User: The target is a gamma-butyrobetaine hydroxylase-like N-terminal domain-containing protein from Chloroflexota, possibly just one domain of it. The binder is an antibody Fv.

Target: MMNMDRRSTQPPKPANITVDRNSGYLRITWLDGHVSDYSLQWVRSHCPCATCREERRVAALDTDPLRLHSGPPPSTQVAGAELVGNYALRLRWSDGHDSGIFSFEALRRSCPCAACNPDGPPPFLPDY

Starting design: VH: EVQLVQSGAEVKKPGSSVKVSCKASGYTITDSAHHWVRQAPGQSLEWIGYIFPIISRIDYNQKFKNRATLTVDNPTNTAYMELSSLRSEDTAFYYCVNNNGTFKYWGQGTLVTVSS VL: DIQLTQSPSTLSASVGDRVTITCRASESPSNYEFIFLTWFQQKPGKAPKLLMYATDFLSSGVPSRFSGSGSGTEFTLTISSLQPDDFATYYCQQIYFGMYSFGQGTKVEVK

In silico complex, binder last:
Amino acid sequence: MMNMDRRSTQPPKPANITVDRNSGYLRITWLDGHVSDYSLQWVRSHCPCATCREERRVAALDTDPLRLHSGPPPSTQVAGAELVGNYALRLRWSDGHDSGIFSFEALRRSCPCAACNPDGPPPFLPDY
Amino acid sequence: EVQLVQSGAEVKKPGSSVKVSCKASGYTITDSAHHWVRQAPGQSLEWIGYIFPIISRIDYNQKFKNRATLTVDNPTNTAYMELSSLRSEDTAFYYCVNNNGTFKYWGQGTLVTVSS
Amino acid sequence: DIQLTQSPSTLSASVGDRVTITCRASESPSNYEFIFLTWFQQKPGKAPKLLMYATDFLSSGVPSRFSGSGSGTEFTLTISSLQPDDFATYYCQQIYFGMYSFGQGTKVEVK
């Protein structure tokens, strides 16, 4: 009944997703032929999970230049990847962080290429 | 309402060139990727390349990179595929395909016969 | 180097049969890869018709007797109860790093 081919309102669909652990990138080829390349470092630093978003919000308010980080930095090495239904990618990092779920809609919106985001990609979800 | 209408069949000699046209209706040709796919009689489909004008992108299958040329003509809303240095192995149906998210809309195909 | 291999190459079947076609993709050992396979149907003298995309989504207007499944490197197209309109050749397709690859085809013909 409903036409699922409606253009600008259809959710983006991947044709292929590659997580290259050696070179440190995530590449998505979309069904329309567009290719999005994300560095895994950027993906990790913009993890959309509630904990990471809160940590970024708190860090943005901190004006103390002497504040010390007491743990090892977040890993950018991927230790696991899996699809979540037909709508998202979940990454597990080598330090055990695995709460980031990256929807295809958010990944497409945040394509780093100049044609898609000339002022740089937005975060996957707004920080708080 | 999307429709792709290709030019008619061609008979060519080895060493010549062919240029197949694909006139689009129901959308503006520059707004999507246009692929070309060929099929020798009784054989599988073979991807040639695509042109995506709005992002200034053209990619070719490596097999055809030195012989195929993909172009569009905005005023006539028409895509073109030119294949040079023809050989008998190039005898095939040539299809244009609109990729607006999927390979849903195909032209009717153009038979190119290369014989000595 | 992307290869899609379909099996069987030819399949003889009767109306009402359950038909299963397999497509196997080549694999890179150093990456996590997630392939979203596309299926086309083609009848003699006609252009291919989009049947399924993203492994298990039906194109609009395709009957629900068609279904797709698979992950990793193995994918199937299933016709639950073959109809006269389903005698055709079926092709799988994948996209890998900007390259578009088709399987060699599976012809479904009358027994």

How does it sit?

Reply: The structures and outcomes here are all model predictions, so experiments could show something different. Numbering is sequential along each chain.

CDR-L1 runs along a target strand, with VL Y32, F34 and F36 making backbone hydrogen bonds to target V19, I17 and A15. Their rings cover those residues and parts of the V78–L83 stretch, and F34 also reaches L89. CDR-L2 meets target K13, CDR-L3 lies against A15, T18, R27 and T29, and CDR-H3 touches the L31–D32 loop. This design is our initial reference.

User: What about VH I55D and N99L with VL F57N and F97D? I55 in CDR-H2 grazes target H34, and N99 in CDR-H3 contacts D32 and hydrogen-bonds to the L31 backbone. F57 in CDR-L2 rests on K13 and N86, and F97 in CDR-L3 on T18 and R27.

Reply: The variant scores far below the reference, and the model cannot place it reliably. Leucine cannot make the side-chain hydrogen bonds of asparagine, and two aromatic rings are gone, but no single substitution can be blamed.

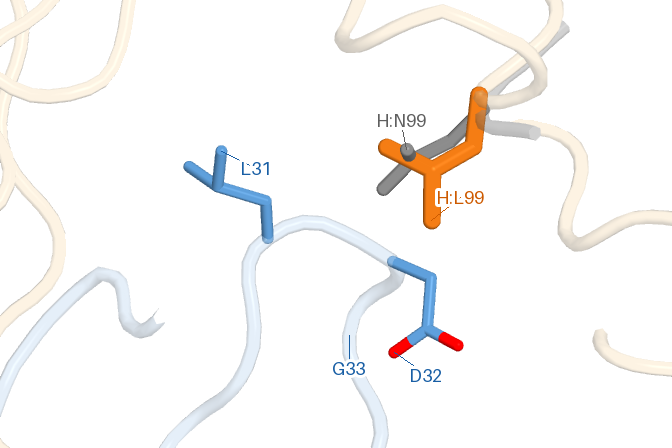
VH N99L overlaid on the reference pose near target L31, D32 and G33, with the old side chain gray, the new one orange and target residues blue. Dashes in these pictures mark polar contacts in a single prediction; the text counts only contacts that most of the models share.

User: And VH G101L? This CDR-H3 glycine lightly brushes target L31 and D32.

Reply: It scores below the reference, with an uncertain pose. Leucine may crowd the target loop or restrict the shape of CDR-H3.

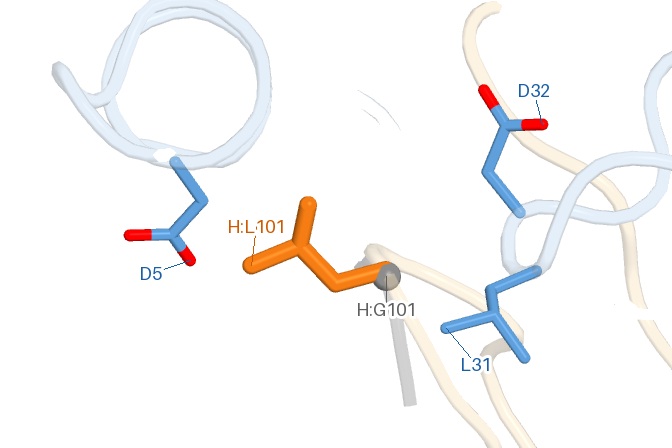
VH G101L with target D5, L31 and D32.

User: VL I35 in CDR-L1 only skims target A15 and N16. What does I35L do?

Reply: This variant scores below the reference, and its placement is unclear. Such light contacts don't explain that, though β-branched isoleucine may help keep the loop extended.

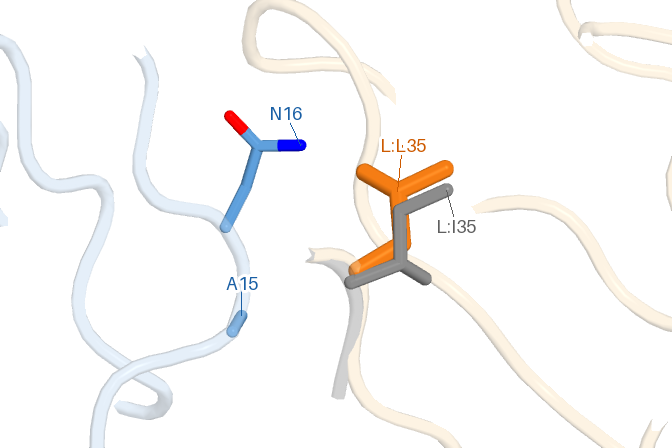
VL I35L beside target A15 and N16.

User: How about VL Y32F with F34P? Besides their backbone pairing, Y32 contacts target V19, R21 and V78–A81 and hydrogen-bonds to the A79 backbone, while F34 covers I17, A81–L83 and L89.

Reply: The pair scores far below the reference, without a dependable pose. Proline is a plausible culprit, since it lacks both the aromatic ring and a backbone NH for strand pairing, but it is not tested alone.

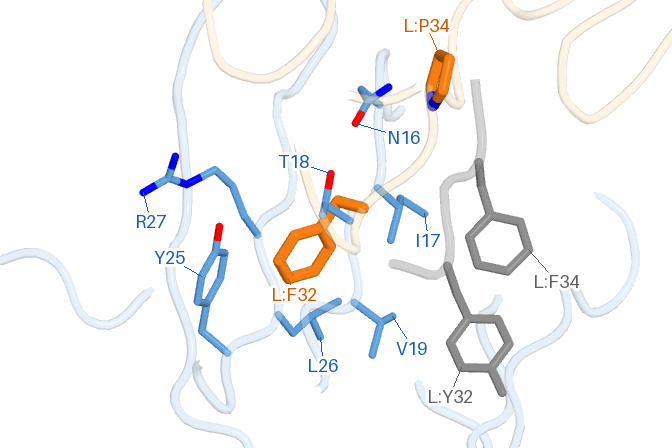
VL Y32F and F34P overlaid on the reference pose, with target N16–V19 and Y25–R27.

User: What about VL N31D with F57E? N31 in CDR-L1 lies against target T18 and D20, and F57 against K13 and N86.

Reply: This scores above the reference and replaces it. VL D31 forms a salt bridge with target R21 and a hydrogen bond to its backbone, while VL E57 pairs with target K13. VL I95 also gains a backbone hydrogen bond to target N16. Matching two positive charges probably outweighs placing D31 near the negative target D20, although the substitutions' shares are unknown.

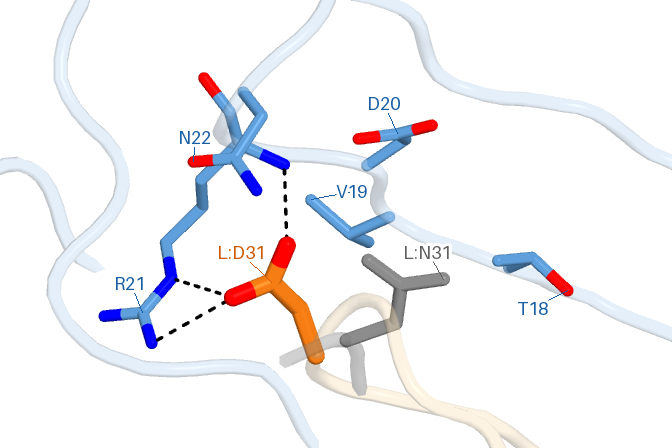
VL N31D with target T18, V19, D20, R21 and N22.

User: And VL S30V with E57D? S30 in CDR-L1 just reaches target T18, and E57 has its salt bridge to K13.

Reply: The variant scores above the reference, so both substitutions carry forward. Valine settles against target T18 and D20, and the shorter acid keeps the bridge. VL Y32 adds a hydrogen bond to the target G80 backbone and VL Y96 meets N16, while VL I95 gains contact with L31 but loses its bond to N16. Fuller packing may help, though neither change is isolated.

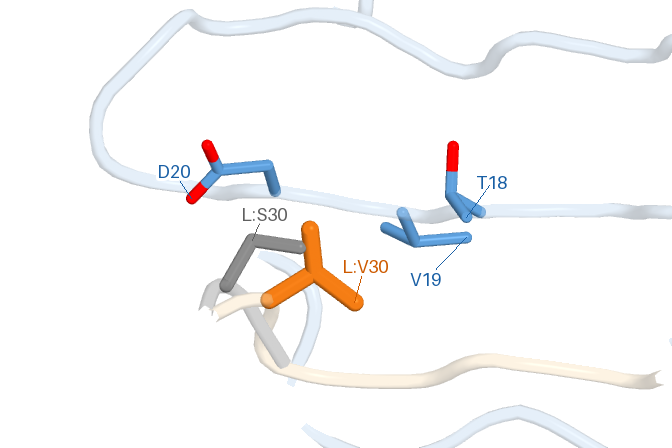
VL S30V with target T18, V19 and D20.

User: What happens with VL D31Y, Y32K, F36W and T38N, all in CDR-L1? D31 bridges to target R21, Y32 covers V19, V78, G80 and A81, F36 sits on P14, A15, I17 and L83, and T38 grazes L31.

Reply: Together they score far below the reference, and no trustworthy pose emerges. Removing a salt bridge, putting a charge on a largely nonpolar patch and enlarging a ring could each contribute.

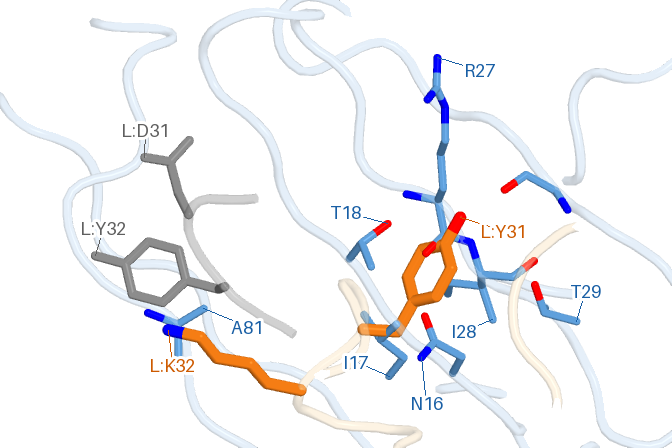
VL D31Y and Y32K overlaid on the reference pose, with target N16–T18 and R27–T29.

User: How does VH F52L fare with VL I35L? F52 in CDR-H2 contacts target M4, and I35 still skims A15 and N16.

Reply: It scores below the reference. VH L52 has no consistent target contact, VL L35 remains marginal, and VL Y32 loses its bond to target G80. The smaller side chain at VH 52 may matter, but I35L also scored lower by itself.

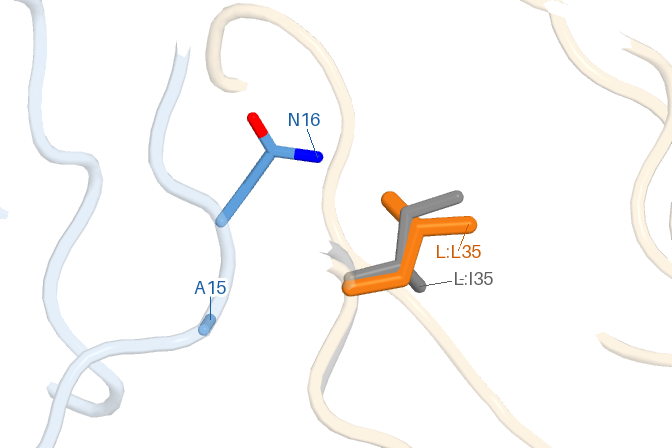
VL I35L next to target A15 and N16.

User: And VL F97D alone? F97 now leans on target R27 and has a backbone hydrogen bond to T29.

Reply: This one scores above the reference and takes its place. Aspartate keeps both contacts and adds a salt bridge to R27, the likely source of the gain. The same substitution was in the first variant, so a poor combination can conceal a useful change.

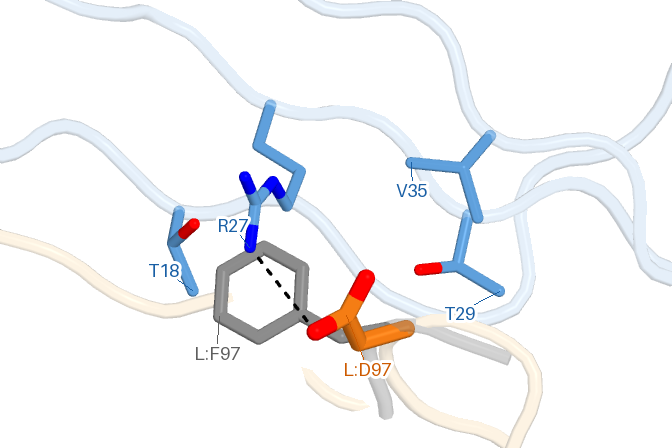
VL F97D with target T18, R27, T29 and V35.

User: Its neighbor VL G98 has faint contacts with target T29, G33 and V35. What about G98A?

Reply: The score falls far below the reference, and the pose is unresolved. For one added methyl group, that suggests either very little room or a CDR-L3 turn that needs glycine's backbone freedom.

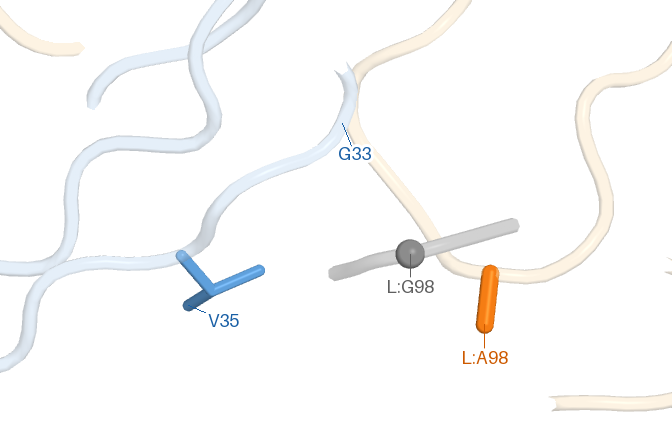
VL G98A overlaid on the reference pose near target G33 and V35.

User: What does VL Y32Q do? Y32 covers target V19 and V78–A81 and hydrogen-bonds to the A79 and G80 backbone.

Reply: It scores far below the reference. Glutamine keeps the backbone pairing with V19 and contacts A81, hydrogen-bonding to its backbone, but gives up the rest of the patch. A new polar bond apparently cannot replace the ring's broad coverage.

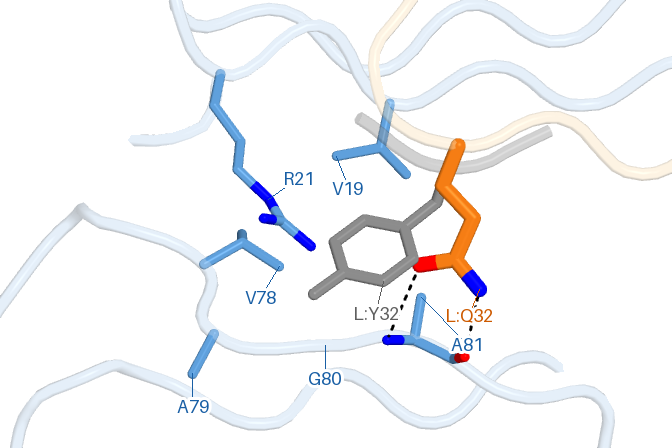
VL Y32Q with target V19, R21 and V78–A81.

User: And VL Y32K with D57R? Y32 sits on that same patch, and D57 pairs with target K13.

Reply: This variant also scores far below the reference, with no settled placement. Lysine removes the ring, and arginine would face another positive charge. Either could lower the predicted affinity.

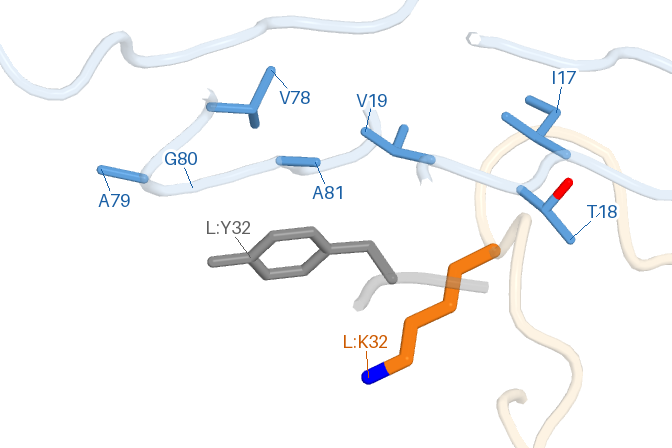
VL Y32K overlaid on the reference pose, with target I17–V19 and V78–A81.

User: How about VL V30A with Y32F? V30 rests on target T18 and D20, and Y32 has its ring contacts and bonds to A79 and G80.

Reply: The pair scores far below the reference, and the model is unsure where it sits. Alanine offers less packing surface and phenylalanine lacks the hydroxyl, but this variant cannot separate the effects.

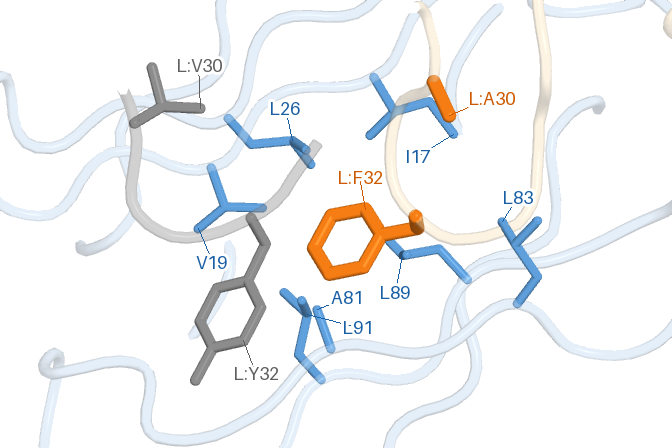
VL Y32F and V30A overlaid on the reference pose, with target I17, V19, A81, L83 and L89.

User: What about VL D31S, Y32S, F34L and D97V? D31 and D97 bridge to target R21 and R27, Y32 covers V19 and V78–A81, and F34 covers I17, A81–L83 and L89.

Reply: That scores far below the reference and yields no reliable complex. Two salt bridges and two rings disappear at once, which probably strips away too much of the interface.

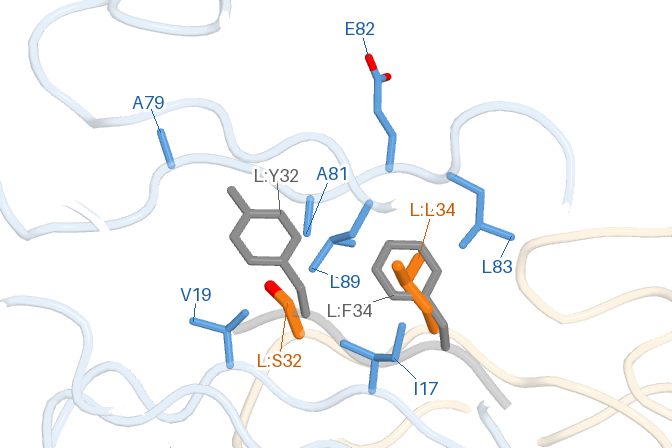
VL F34L and Y32S with target I17, V19, A79, A81–L83 and L89.

User: And VH N99P and G101S with VL D31L and I95N? N99 hydrogen-bonds to the target D32 backbone, G101 brushes L31 and D32, D31 pairs with R21, and I95 in CDR-L3 contacts A15 and L31.

Reply: The variant scores far below the reference, its pose undetermined. Proline may distort CDR-H3, leucine cannot form the salt bridge, and asparagine makes a greasy contact polar. The cause could be any of the four.

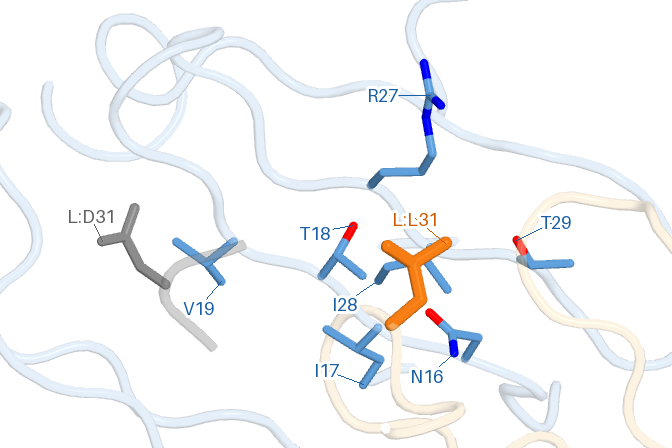
VL D31L overlaid on the reference pose, with target N16–V19 and R27–T29.

User: What about VH S32G, A33S and I55D with VL Y32F? S32 and A33 in CDR-H1 have no lasting target contact, I55 now touches target A115, and Y32 still covers V19 and V78–A81, bonding to A79 and G80.

Reply: This scores above the reference and becomes the new one. VH S33 hydrogen-bonds to the target D32 backbone and VH D55 to target H34, while VH G32 stays out of contact. VH Y50 gains contact with target G33, and VH F52 with D32 and G33. VH N99 loses its bond to target D32, VL Y96 leaves N16, and VL D97 packs less against R27 but keeps the bridge.

VL F32 retains the ring contacts and backbone pairing without the bonds to target A79 and G80. The closer VH fit may explain the gain, though no substitution is isolated. Y32F and I55D both appeared in lower-scoring variants, so their company evidently matters.

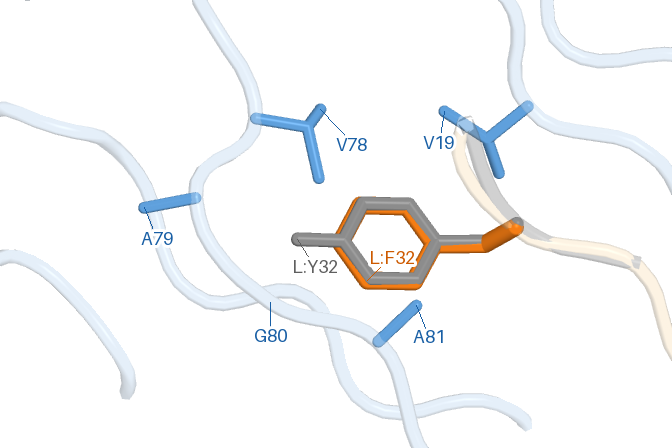
VL Y32F with target V19 and V78–A81.

User: Which design is best overall?

Reply: That last variant, which scores far above the start and has a confidently predicted interface. It carries VH S32G, A33S and I55D, and VL S30V, N31D, Y32F, F57D and F97D.

Final design: VH: EVQLVQSGAEVKKPGSSVKVSCKASGYTITDGSHHWVRQAPGQSLEWIGYIFPIDSRIDYNQKFKNRATLTVDNPTNTAYMELSSLRSEDTAFYYCVNNNGTFKYWGQGTLVTVSS VL: DIQLTQSPSTLSASVGDRVTITCRASESPVDFEFIFLTWFQQKPGKAPKLLMYATDDLSSGVPSRFSGSGSGTEFTLTISSLQPDDFATYYCQQIYDGMYSFGQGTKVEVK

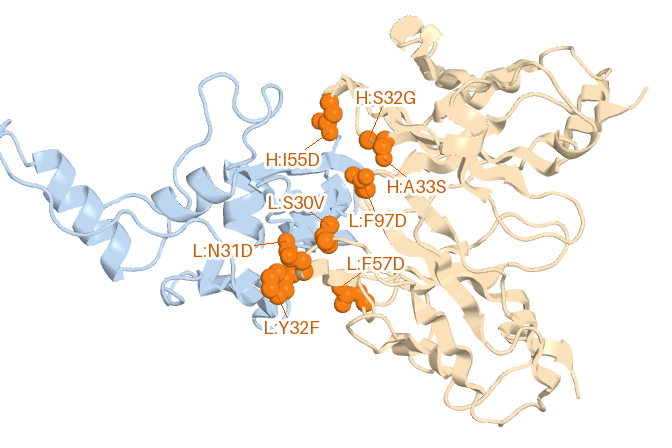
The whole final complex, with the target pale blue, the binder pale orange and side chains that differ from the start as orange spheres.

User: So what does this target want from a binder?

Reply: The predictions favor a CDR-L1 that pairs its backbone with target A15, I17 and V19 and lays aromatic rings at VL 32, 34 and 36 over the adjoining, mostly nonpolar surface. At VL 32, the ring seems more important than the hydroxyl.

Around that core, they favor acids at VL 31, 57 and 97, facing target R21, K13 and R27, with only the gain at 97 shown in isolation. The best design also has valine at VL 30 against target T18, and polar VH S33, D55 and N99 hydrogen-bonding to the target's L31–H34 segment beside the rings of VH Y50 and F52.

Single substitutions argue against replacing the glycines at VL 98 and VH 101, or putting leucine at VL 35 or glutamine at VL 32. Combined variants suggest, less firmly, avoiding proline in the paired strand, lysine at VL 32 and a positive charge opposite target K13.